# Antibody Fv designs against a YmaF family protein

The target was a YmaF family protein from Desulfosporosinus.

Target sequence: MYYNSDILHVHKYCFPTTFDHGHSHRIIGVSSLGIRRGNTHVHCYRGITTVDNGHVHYYKGETGPAIHLPSGGHIHCYKGITTIEDRHRHAYEGTDYPSCP

Starting Fv, numbered sequentially along each chain: VH: QVQLVQSGAEVKKPGSSVKVSCKASGGIFSEFLISWVRQAPGQGLEWMGWIYPQNGIKNYAQKFQGRVIITADESSNTAYMELNSLKSEDTAVYYCAKAAEYDDEYDGGFRPDWFDIWGQGTMVTVSS VL: DIVLTQTPLSLPVSLGDQASISCRSSQSLVDDYGNNLLHWYLQKPGQSPKLLIYKATNRFSGVPDRFSGSGSGTDFTLKISRVEAEDLGVYFCSQINKSLRTTFGAGTKLELK

Structure prediction before any mutation:
Amino acid sequence: MYYNSDILHVHKYCFPTTFDHGHSHRIIGVSSLGIRRGNTHVHCYRGITTVDNGHVHYYKGETGPAIHLPSGGHIHCYKGITTIEDRHRHAYEGTDYPSCP
Amino acid sequence: QVQLVQSGAEVKKPGSSVKVSCKASGGIFSEFLISWVRQAPGQGLEWMGWIYPQNGIKNYAQKFQGRVIITADESSNTAYMELNSLKSEDTAVYYCAKAAEYDDEYDGGFRPDWFDIWGQGTMVTVSS
Amino acid sequence: DIVLTQTPLSLPVSLGDQASISCRSSQSLVDDYGNNLLHWYLQKPGQSPKLLIYKATNRFSGVPDRFSGSGSGTDFTLKISRVEAEDLGVYFCSQINKSLRTTFGAGTKLELK
């Protein structure tokens, strides 16, 4: 079981969306505090993409479980789709880096 | 309850700069989309730009590109608007406003479609 | 940028009158989900603007029933069924576009005859 101190952290993330309709956006933000999931934890996230090609998209989701690094610390995977804006949407699949030590 | 409180009135000379602050209380400041809007005496509202404090991403109205700097400080829950190279035409009341934070009909998270909270305004007078 | 044209620019009334204010957009304000992204604000003398109507038809919390919004696409109307003294001021329509850029109509001054 996780203790409260194990989940009292956030992750900064910065990664691109897929390239669709001649452009992509960057997803940049900070996750929620950790949320216990059995032997691991996840984070919620939401935000606004960068402005590219004259528009933004909105996103929200829950990360995958912690992926522990050999060097210490951990990262999470972010995967999903954005809202439909300007008659299209983008997918994304990225990670946060570096996780808090 | 969300409130936006702005810094006090300023009198400036042409060619100088002004920096107006907008301190938020209530809510989650990092998730506010903050816009700056000005109103010259007897005139309408003129949008200047926005900032999203979570990641510092911003966009400026074309008219103010190169003269305006909008910033946010999460540690103090304060947004700033700095206008450089002031002219007499910049005499106006400057407002900060936040967009609404909730999803109204779509499960995409917050959607900043309208300004639900406004600061009280800051009068900036530019005269020689 | 999207241009919002308000008419009239000045609307003299007597208390108890019905008032009607038009806002016309240079582009459709319908988003990909069918929402009409046109909003109405009231600025009373000496005060900051306050939200009245969002998404063309929805009254913001605390806004009296005498205010109603209508319209779609490019043509929008704000109506006040019976004008009260507290309703005097300048009404602005507004939109926020897909890059989160805002434009305002020029305003309609609601004032006593």

All structures and binding effects described here were predicted by computation, and none was measured.

## CDR-H2 and CDR-H3

The first design made heavy-chain N55E in CDR-H2, where Asn55 had packed against target Ile28 and hydrogen-bonded to its backbone. The change was evaluated for its predicted effect on binding, and the call was strongly unfavorable. No reliable bound structure emerged, and the starting design remained the running best. A longer, charged side chain that cannot donate a hydrogen bond may have fitted poorly beside the isoleucine.

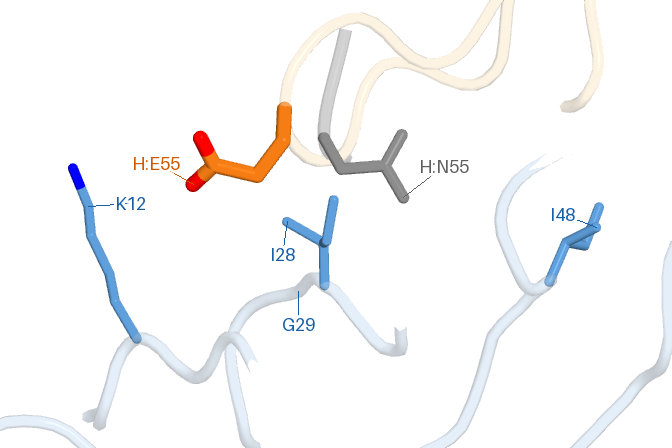
Heavy-chain N55E near target Lys12, Ile28, Gly29 and Ile48, with the old side chain gray, the new one orange and target residues blue. Throughout, dashed lines are the polar contacts of just the one model drawn; a bond that most other predictions lack is treated as absent in the text.

Heavy-chain G109F replaced a CDR-H3 glycine that only grazed target Lys60. For predicted binding, G109F was beneficial, and it was carried forward. The new ring lay against target Tyr58, Tyr59, Lys60 and Thr83, although heavy-chain Phe110 lost contact with target Gly47. The phenylalanine probably covered aromatic and aliphatic surface that glycine had left bare.

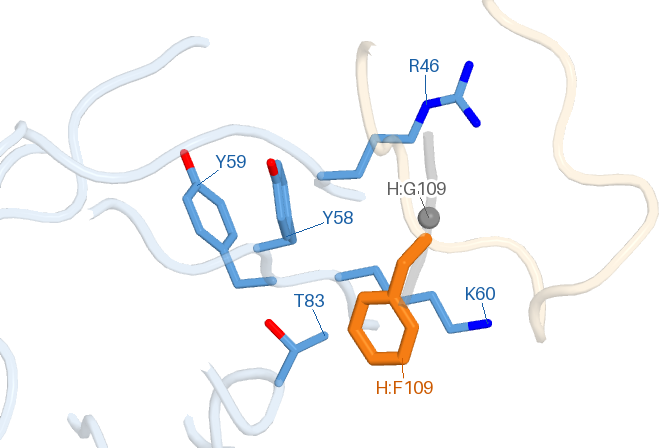
Heavy-chain G109F with target Arg46, Tyr58, Tyr59, Lys60 and Thr83.

Heavy-chain A100G + D103E altered two CDR-H3 residues with no steady target contact. Swapped into the running best, the pair boosted predicted binding and was kept. Neither new residue made steady contact either, so the contacts did not explain the gain.

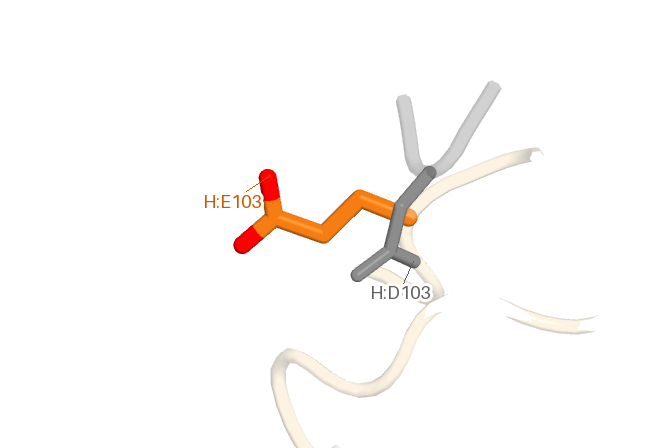
Heavy-chain D103E, with no target residue near enough to draw.

Next came heavy-chain Y52K + F109G with light-chain K98Y. Tyr52 had rested on target Gly47 and Ile48, and Phe109 on the Tyr58–Lys60 strand and Thr83. Lys98 had packed against target His55 and Asp86, formed a salt bridge with Asp86, and paired backbones with Val56. The takeaway was that predicted binding deteriorated sharply. Lys52 held only Ile48, Gly109 merely brushed Thr83, and Tyr98 kept His55 and Val56 but lost Asp86. A new salt bridge from heavy-chain Glu103 to target Lys60 apparently could not offset these combined losses.

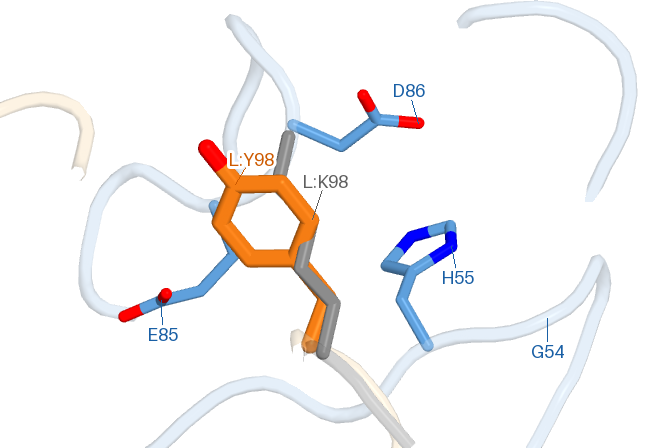
Light-chain K98Y with target Gly54, His55, Glu85 and Asp86.

## CDR-H3 along the target's Tyr58 strand

Heavy-chain R111I replaced an arginine that packed on target Tyr58 and formed a salt bridge with target Glu85. Computed against the running best, the outcome was negative for binding. Isoleucine kept the Tyr58 contact but could not pair with Glu85, and heavy-chain Phe109 slipped off Tyr58. The arginine's charge therefore seemed to matter beyond its packing.

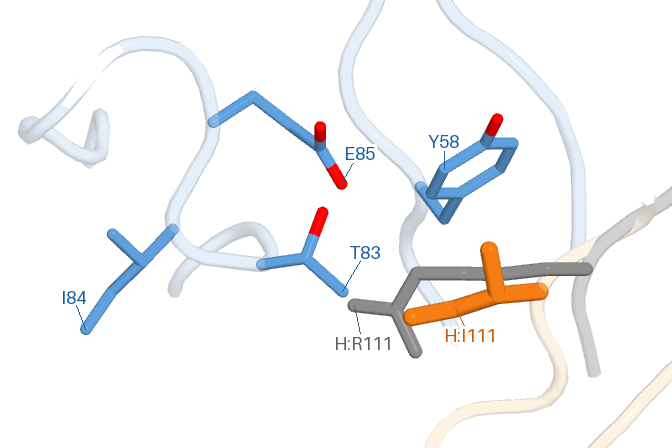
Heavy-chain R111I with target Tyr58, Thr83, Ile84 and Glu85.

Heavy-chain F109P exchanged the ring spanning target Tyr58, Tyr59, Lys60 and Thr83 for proline. The call on predicted binding was unfavorable. Pro109 reached only Thr83, and heavy-chain Gly108 lost its backbone hydrogen bond to target Lys60. Proline was probably too short for the patch, and its rigidity may have disturbed the loop.

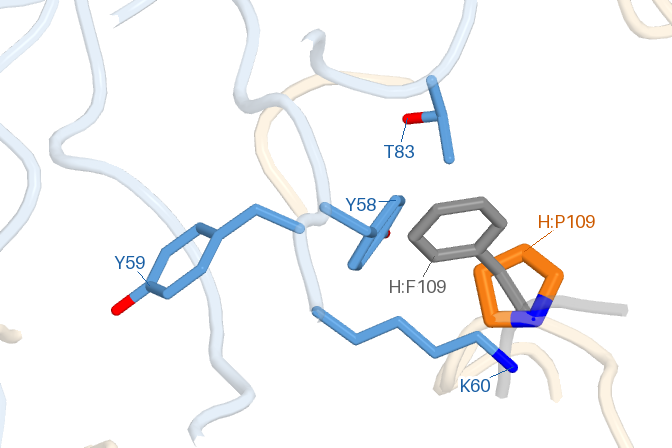
Heavy-chain F109P with target Tyr58, Tyr59, Lys60 and Thr83.

Heavy-chain I57F + F109Q changed that same ring along with Ile57, a CDR-H2 residue resting on target Thr50. For predicted binding, the pair was very harmful. Phe57 added contact with target Ile28, while Gln109 kept Tyr59, Lys60 and Thr83 but missed Tyr58. Heavy-chain Gln54 lost hydrogen bonds to target Tyr13 and Val30. Either crowding in CDR-H2 or a polar replacement for the ring could have been responsible.

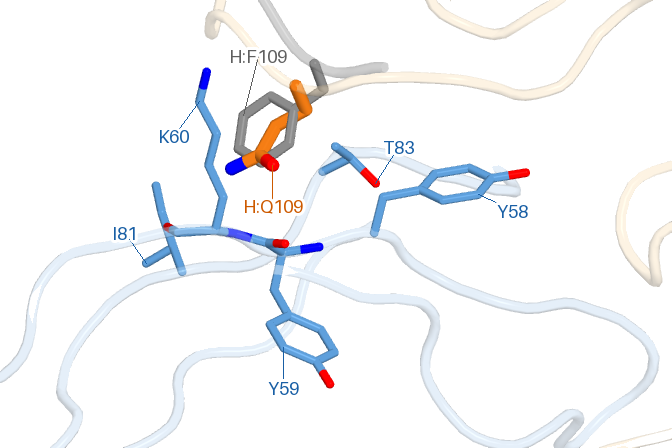
Heavy-chain F109Q with target Tyr58, Tyr59, Lys60, Ile81 and Thr83.

Another design combined heavy-chain D107N + P112E with light-chain Y33H. Asp107 had skimmed target Thr83, Pro112 had packed on target Tyr58, and Tyr33 had hydrogen-bonded to the backbone of target Ile84. Swapped into the running best, these changes severely impaired predicted binding. Asn107 and His33 made only glancing contacts. Glu112 gained a salt bridge to target Arg46 and a backbone hydrogen bond to Tyr58, but no longer packed on that ring. Placing a charge against this largely nonpolar spot may have cost more than the salt bridge returned.

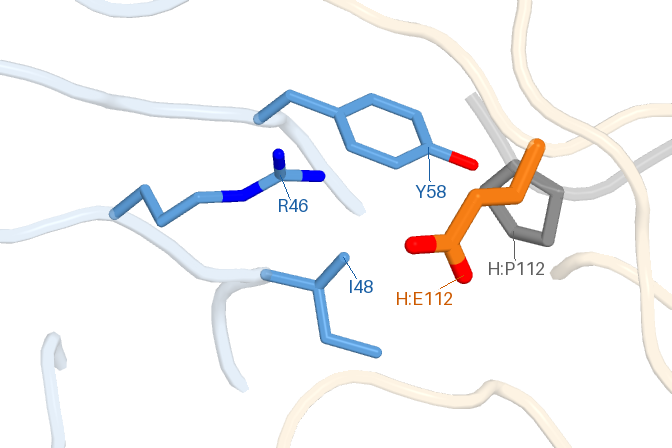
Heavy-chain P112E with target Arg46, Ile48 and Tyr58.

Heavy-chain F109V + P112W changed two residues that both touched target Tyr58, with Phe109 also covering Tyr59, Lys60 and Thr83. Here the takeaway was a steep deterioration in predicted binding. Val109 retained only Tyr58 and Thr83, while Trp112 spread across target Gly47, Ile48 and Tyr58. The smaller residue at 109 was a plausible cause, though tryptophan may also have been too bulky.

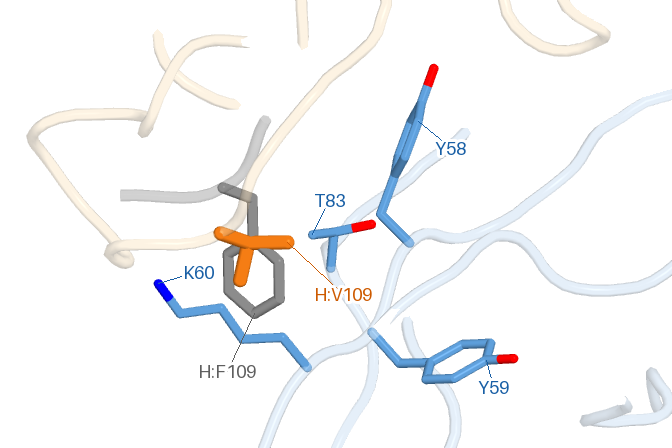
Heavy-chain F109V with target Tyr58, Tyr59, Lys60 and Thr83.

## CDR-H2 and the surface around target Ile48

In heavy-chain I57P + F110Y, the old isoleucine had sat on target Thr50, and the phenylalanine only brushed target Arg46 and Tyr58. Compared with the running best, the computed outcome was strongly negative for binding. Pro57 touched target Thr49 and Thr50, and Tyr110 remained marginal. Heavy-chain Asn55 lost its hold on target Ile28, and heavy-chain Gln54 its bond to target Tyr13, suggesting that proline distorted CDR-H2.

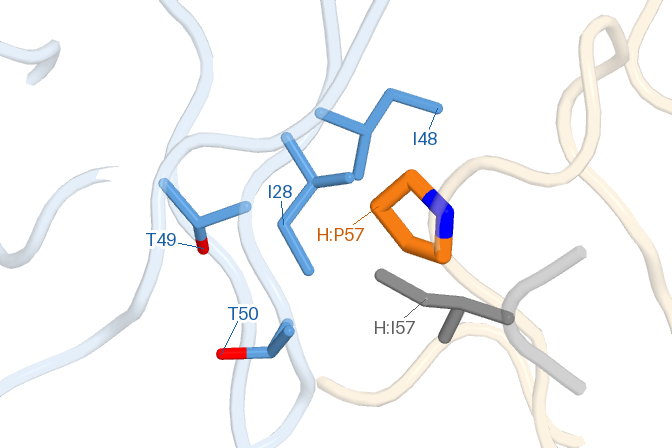
Heavy-chain I57P with target Ile28, Ile48, Thr49 and Thr50.

Heavy-chain Y52T was then combined with light-chain Y33R + S99Y. Tyr52 had covered target Gly47 and Ile48, Tyr33 had bonded to the target's Ile84 backbone, and Ser99 had grazed target Val51, Gly54 and His55. On evaluation, the call for predicted binding was strongly unfavorable. Arg33 formed a salt bridge with target Glu85 and Tyr99 packed on Gly54 and His55, but Thr52 scarcely reached Ile48. Losing the ring at 52 may have outweighed both additions.

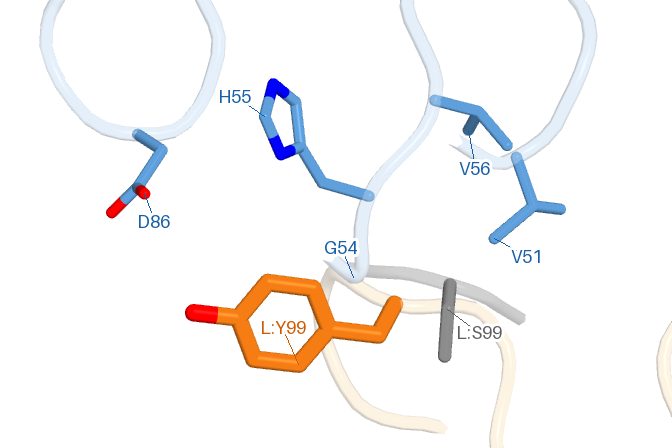
Light-chain S99Y with target Val51, Gly54, His55, Val56 and Asp86.

Heavy-chain Y52K, now alone, again replaced the ring over target Gly47 and Ile48. For predicted binding, it was harmful. Lysine kept only Ile48, and heavy-chain Gln54 lost target Tyr13 and Gly29. Since glycine has no side chain, a flat ring can lie close against the strand there, a fit that neither lysine nor threonine seemed to reproduce.

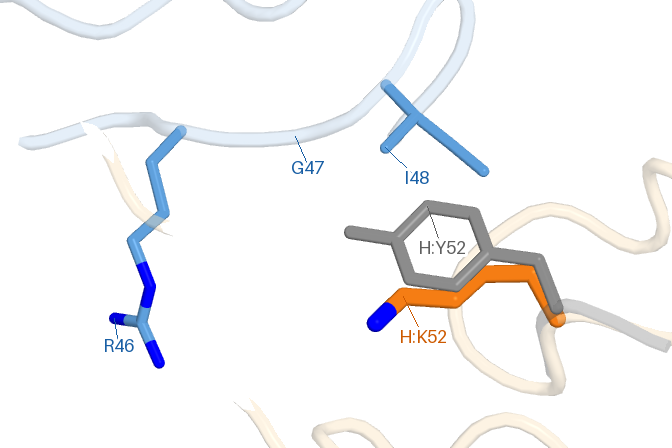
Heavy-chain Y52K with target Arg46, Gly47 and Ile48.

## The loops between target Arg46 and Asp86

Heavy-chain E31Y + D107Q + R111N changed the salt-bridge partners of target Arg46 (Glu31, in CDR-H1) and target Glu85 (Arg111), plus the aspartate skimming target Thr83. Swapped into the running best, the trio greatly impaired predicted binding. Tyr31, Gln107 and Asn111 packed on Arg46, Thr83 and Tyr58 respectively, but both salt bridges were gone. As with R111I, packing appeared a poor substitute for complementary charge.

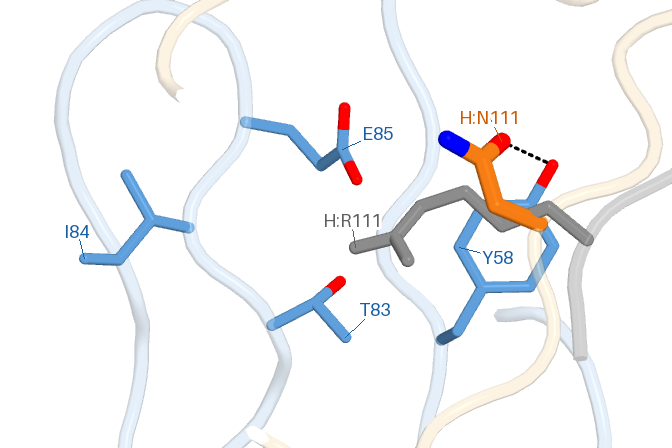
Heavy-chain R111N with target Tyr58, Thr83, Ile84 and Glu85.

Heavy-chain P112F + D113N came with light-chain Y33L. Pro112 had packed on target Tyr58, Asp113 had made no steady contact, and Tyr33 had bonded to the target's Ile84 backbone. The takeaway was that predicted binding improved, and all three changes entered the running best. Phe112 packed on target Ile48 and Tyr58, with a backbone hydrogen bond to the latter, while Asn113 and Leu33 made no steady contact. Heavy-chain Phe110 settled onto target Gly47 and Tyr58 as Phe109 left Tyr58. Better nonpolar filling around 112 was a plausible explanation, but no change was tested alone.

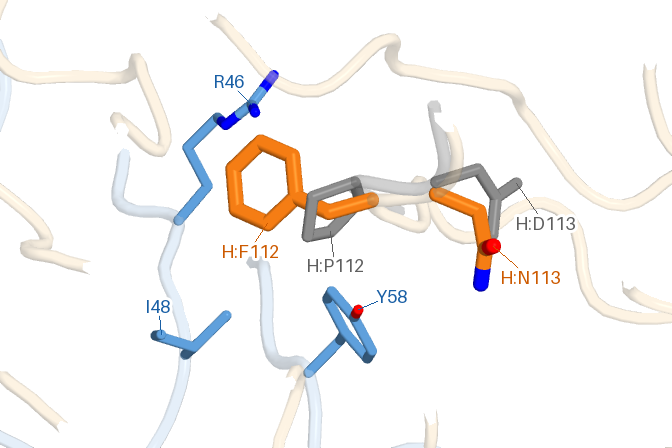
Heavy-chain P112F + D113N with target Arg46, Ile48 and Tyr58.

Heavy-chain Q54L + I57Q replaced the isoleucine on target Thr50 and a glutamine that packed on target Gly29 and hydrogen-bonded to Tyr13 and the Val30 and Arg46 backbones. Computed against the running best, the outcome was about flat for binding, and the pair was not kept. Leu54 packed on Gly29 and Val30, while Gln57 kept Thr50 and bonded to the target's Thr49 and Val51 backbones. Heavy-chain Asn55 moved its hydrogen bond from target Ile28 to Ile48. Polar contacts gained may have balanced those lost.

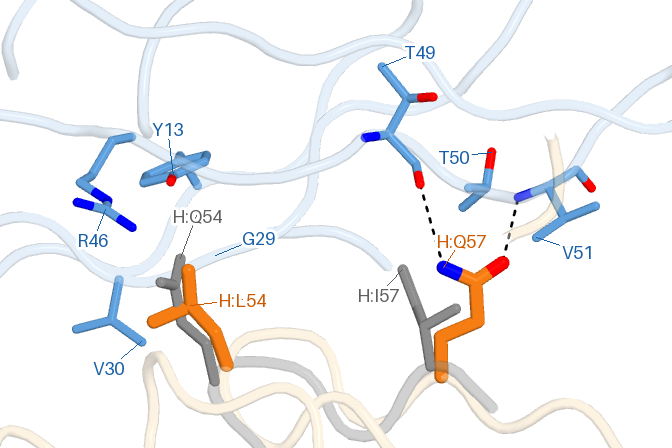
Heavy-chain Q54L + I57Q with target Tyr13, Gly29, Val30, Arg46, Thr49, Thr50 and Val51.

Heavy-chain F112D was combined with light-chain K98D + L100I. Phe112 had covered target Ile48 and Tyr58, Lys98 had engaged target His55, Val56 and Asp86, and Leu100 had rested on Val56. The call on predicted binding was strongly unfavorable. The complex could not be modelled with confidence, but an acid facing Asp86 and another in the nonpolar site at 112 were both plausible liabilities.

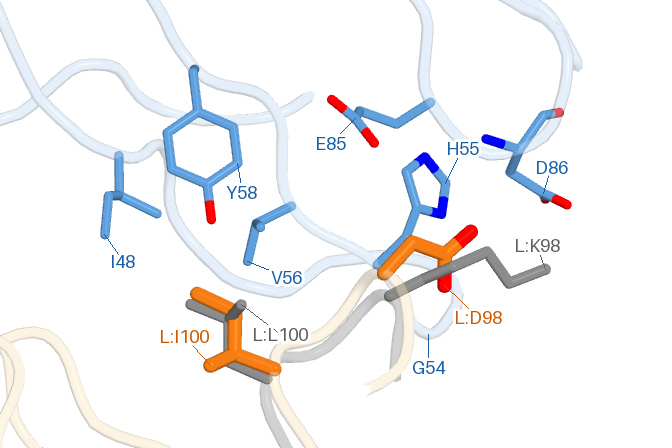
Light-chain K98D + L100I with target Ile48, His55, Val56, Tyr58, Glu85 and Asp86.

Heavy-chain I57V + F110L shrank the residue on target Thr50 and the one on target Arg46, Gly47 and Tyr58. For predicted binding, the pair was harmful, and it was dropped. Val57 still packed on Thr50, whereas Leu110 only grazed Arg46 and Tyr58, pointing to the lost ring as the likelier cause.

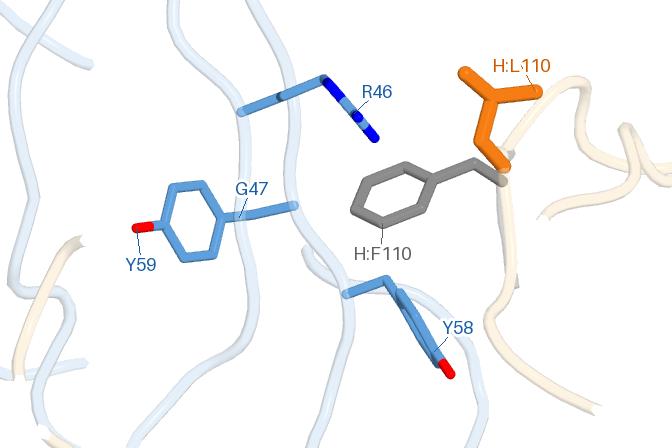
Heavy-chain F110L with target Arg46, Gly47, Tyr58 and Tyr59.

## The interface as a whole

The best design overall carried heavy-chain A100G + D103E + G109F + P112F + D113N and light-chain Y33L. It was predicted to bind far better than the starting design, with a confidently modelled interface.

Final sequence: VH: QVQLVQSGAEVKKPGSSVKVSCKASGGIFSEFLISWVRQAPGQGLEWMGWIYPQNGIKNYAQKFQGRVIITADESSNTAYMELNSLKSEDTAVYYCAKAGEYEDEYDGFFRFNWFDIWGQGTMVTVSS VL: DIVLTQTPLSLPVSLGDQASISCRSSQSLVDDLGNNLLHWYLQKPGQSPKLLIYKATNRFSGVPDRFSGSGSGTDFTLKISRVEAEDLGVYFCSQINKSLRTTFGAGTKLELK

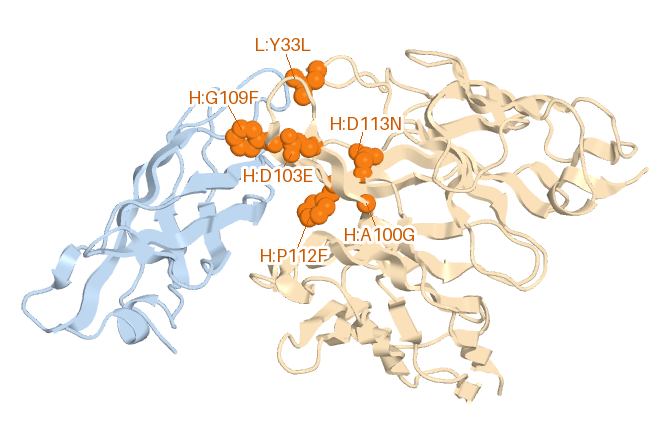
The final complex, with the target pale blue, the binder pale orange and side chains that differ from the start as orange spheres.

The predictions favored aromatic rings over the target's exposed strands: heavy-chain Tyr52 on Gly47 and Ile48, and Phe109 on Tyr59, Lys60 and Thr83. Less directly, they supported heavy-chain Phe110 on target Arg46, Gly47 and Tyr58, and Phe112 on Ile48 and Tyr58.

They also favored complementary charges around this core. The clearest case was heavy-chain Arg111 opposite target Glu85. Light-chain Lys98 opposite target Asp86 and heavy-chain Glu31 opposite target Arg46 were changed only in combinations, but those fared badly. In CDR-H2, the predictions preferred neutral asparagine to glutamate at 55 and tolerated a joint exchange of polar and nonpolar character at 54 and 57, while light-chain Tyr33 appeared dispensable.

What the predictions argued against was replacing the rings at heavy-chain 52 and 109 or removing the charge at 111. More tentatively, they disfavored proline at heavy-chain 57 and acids at heavy-chain 112 or light-chain 98.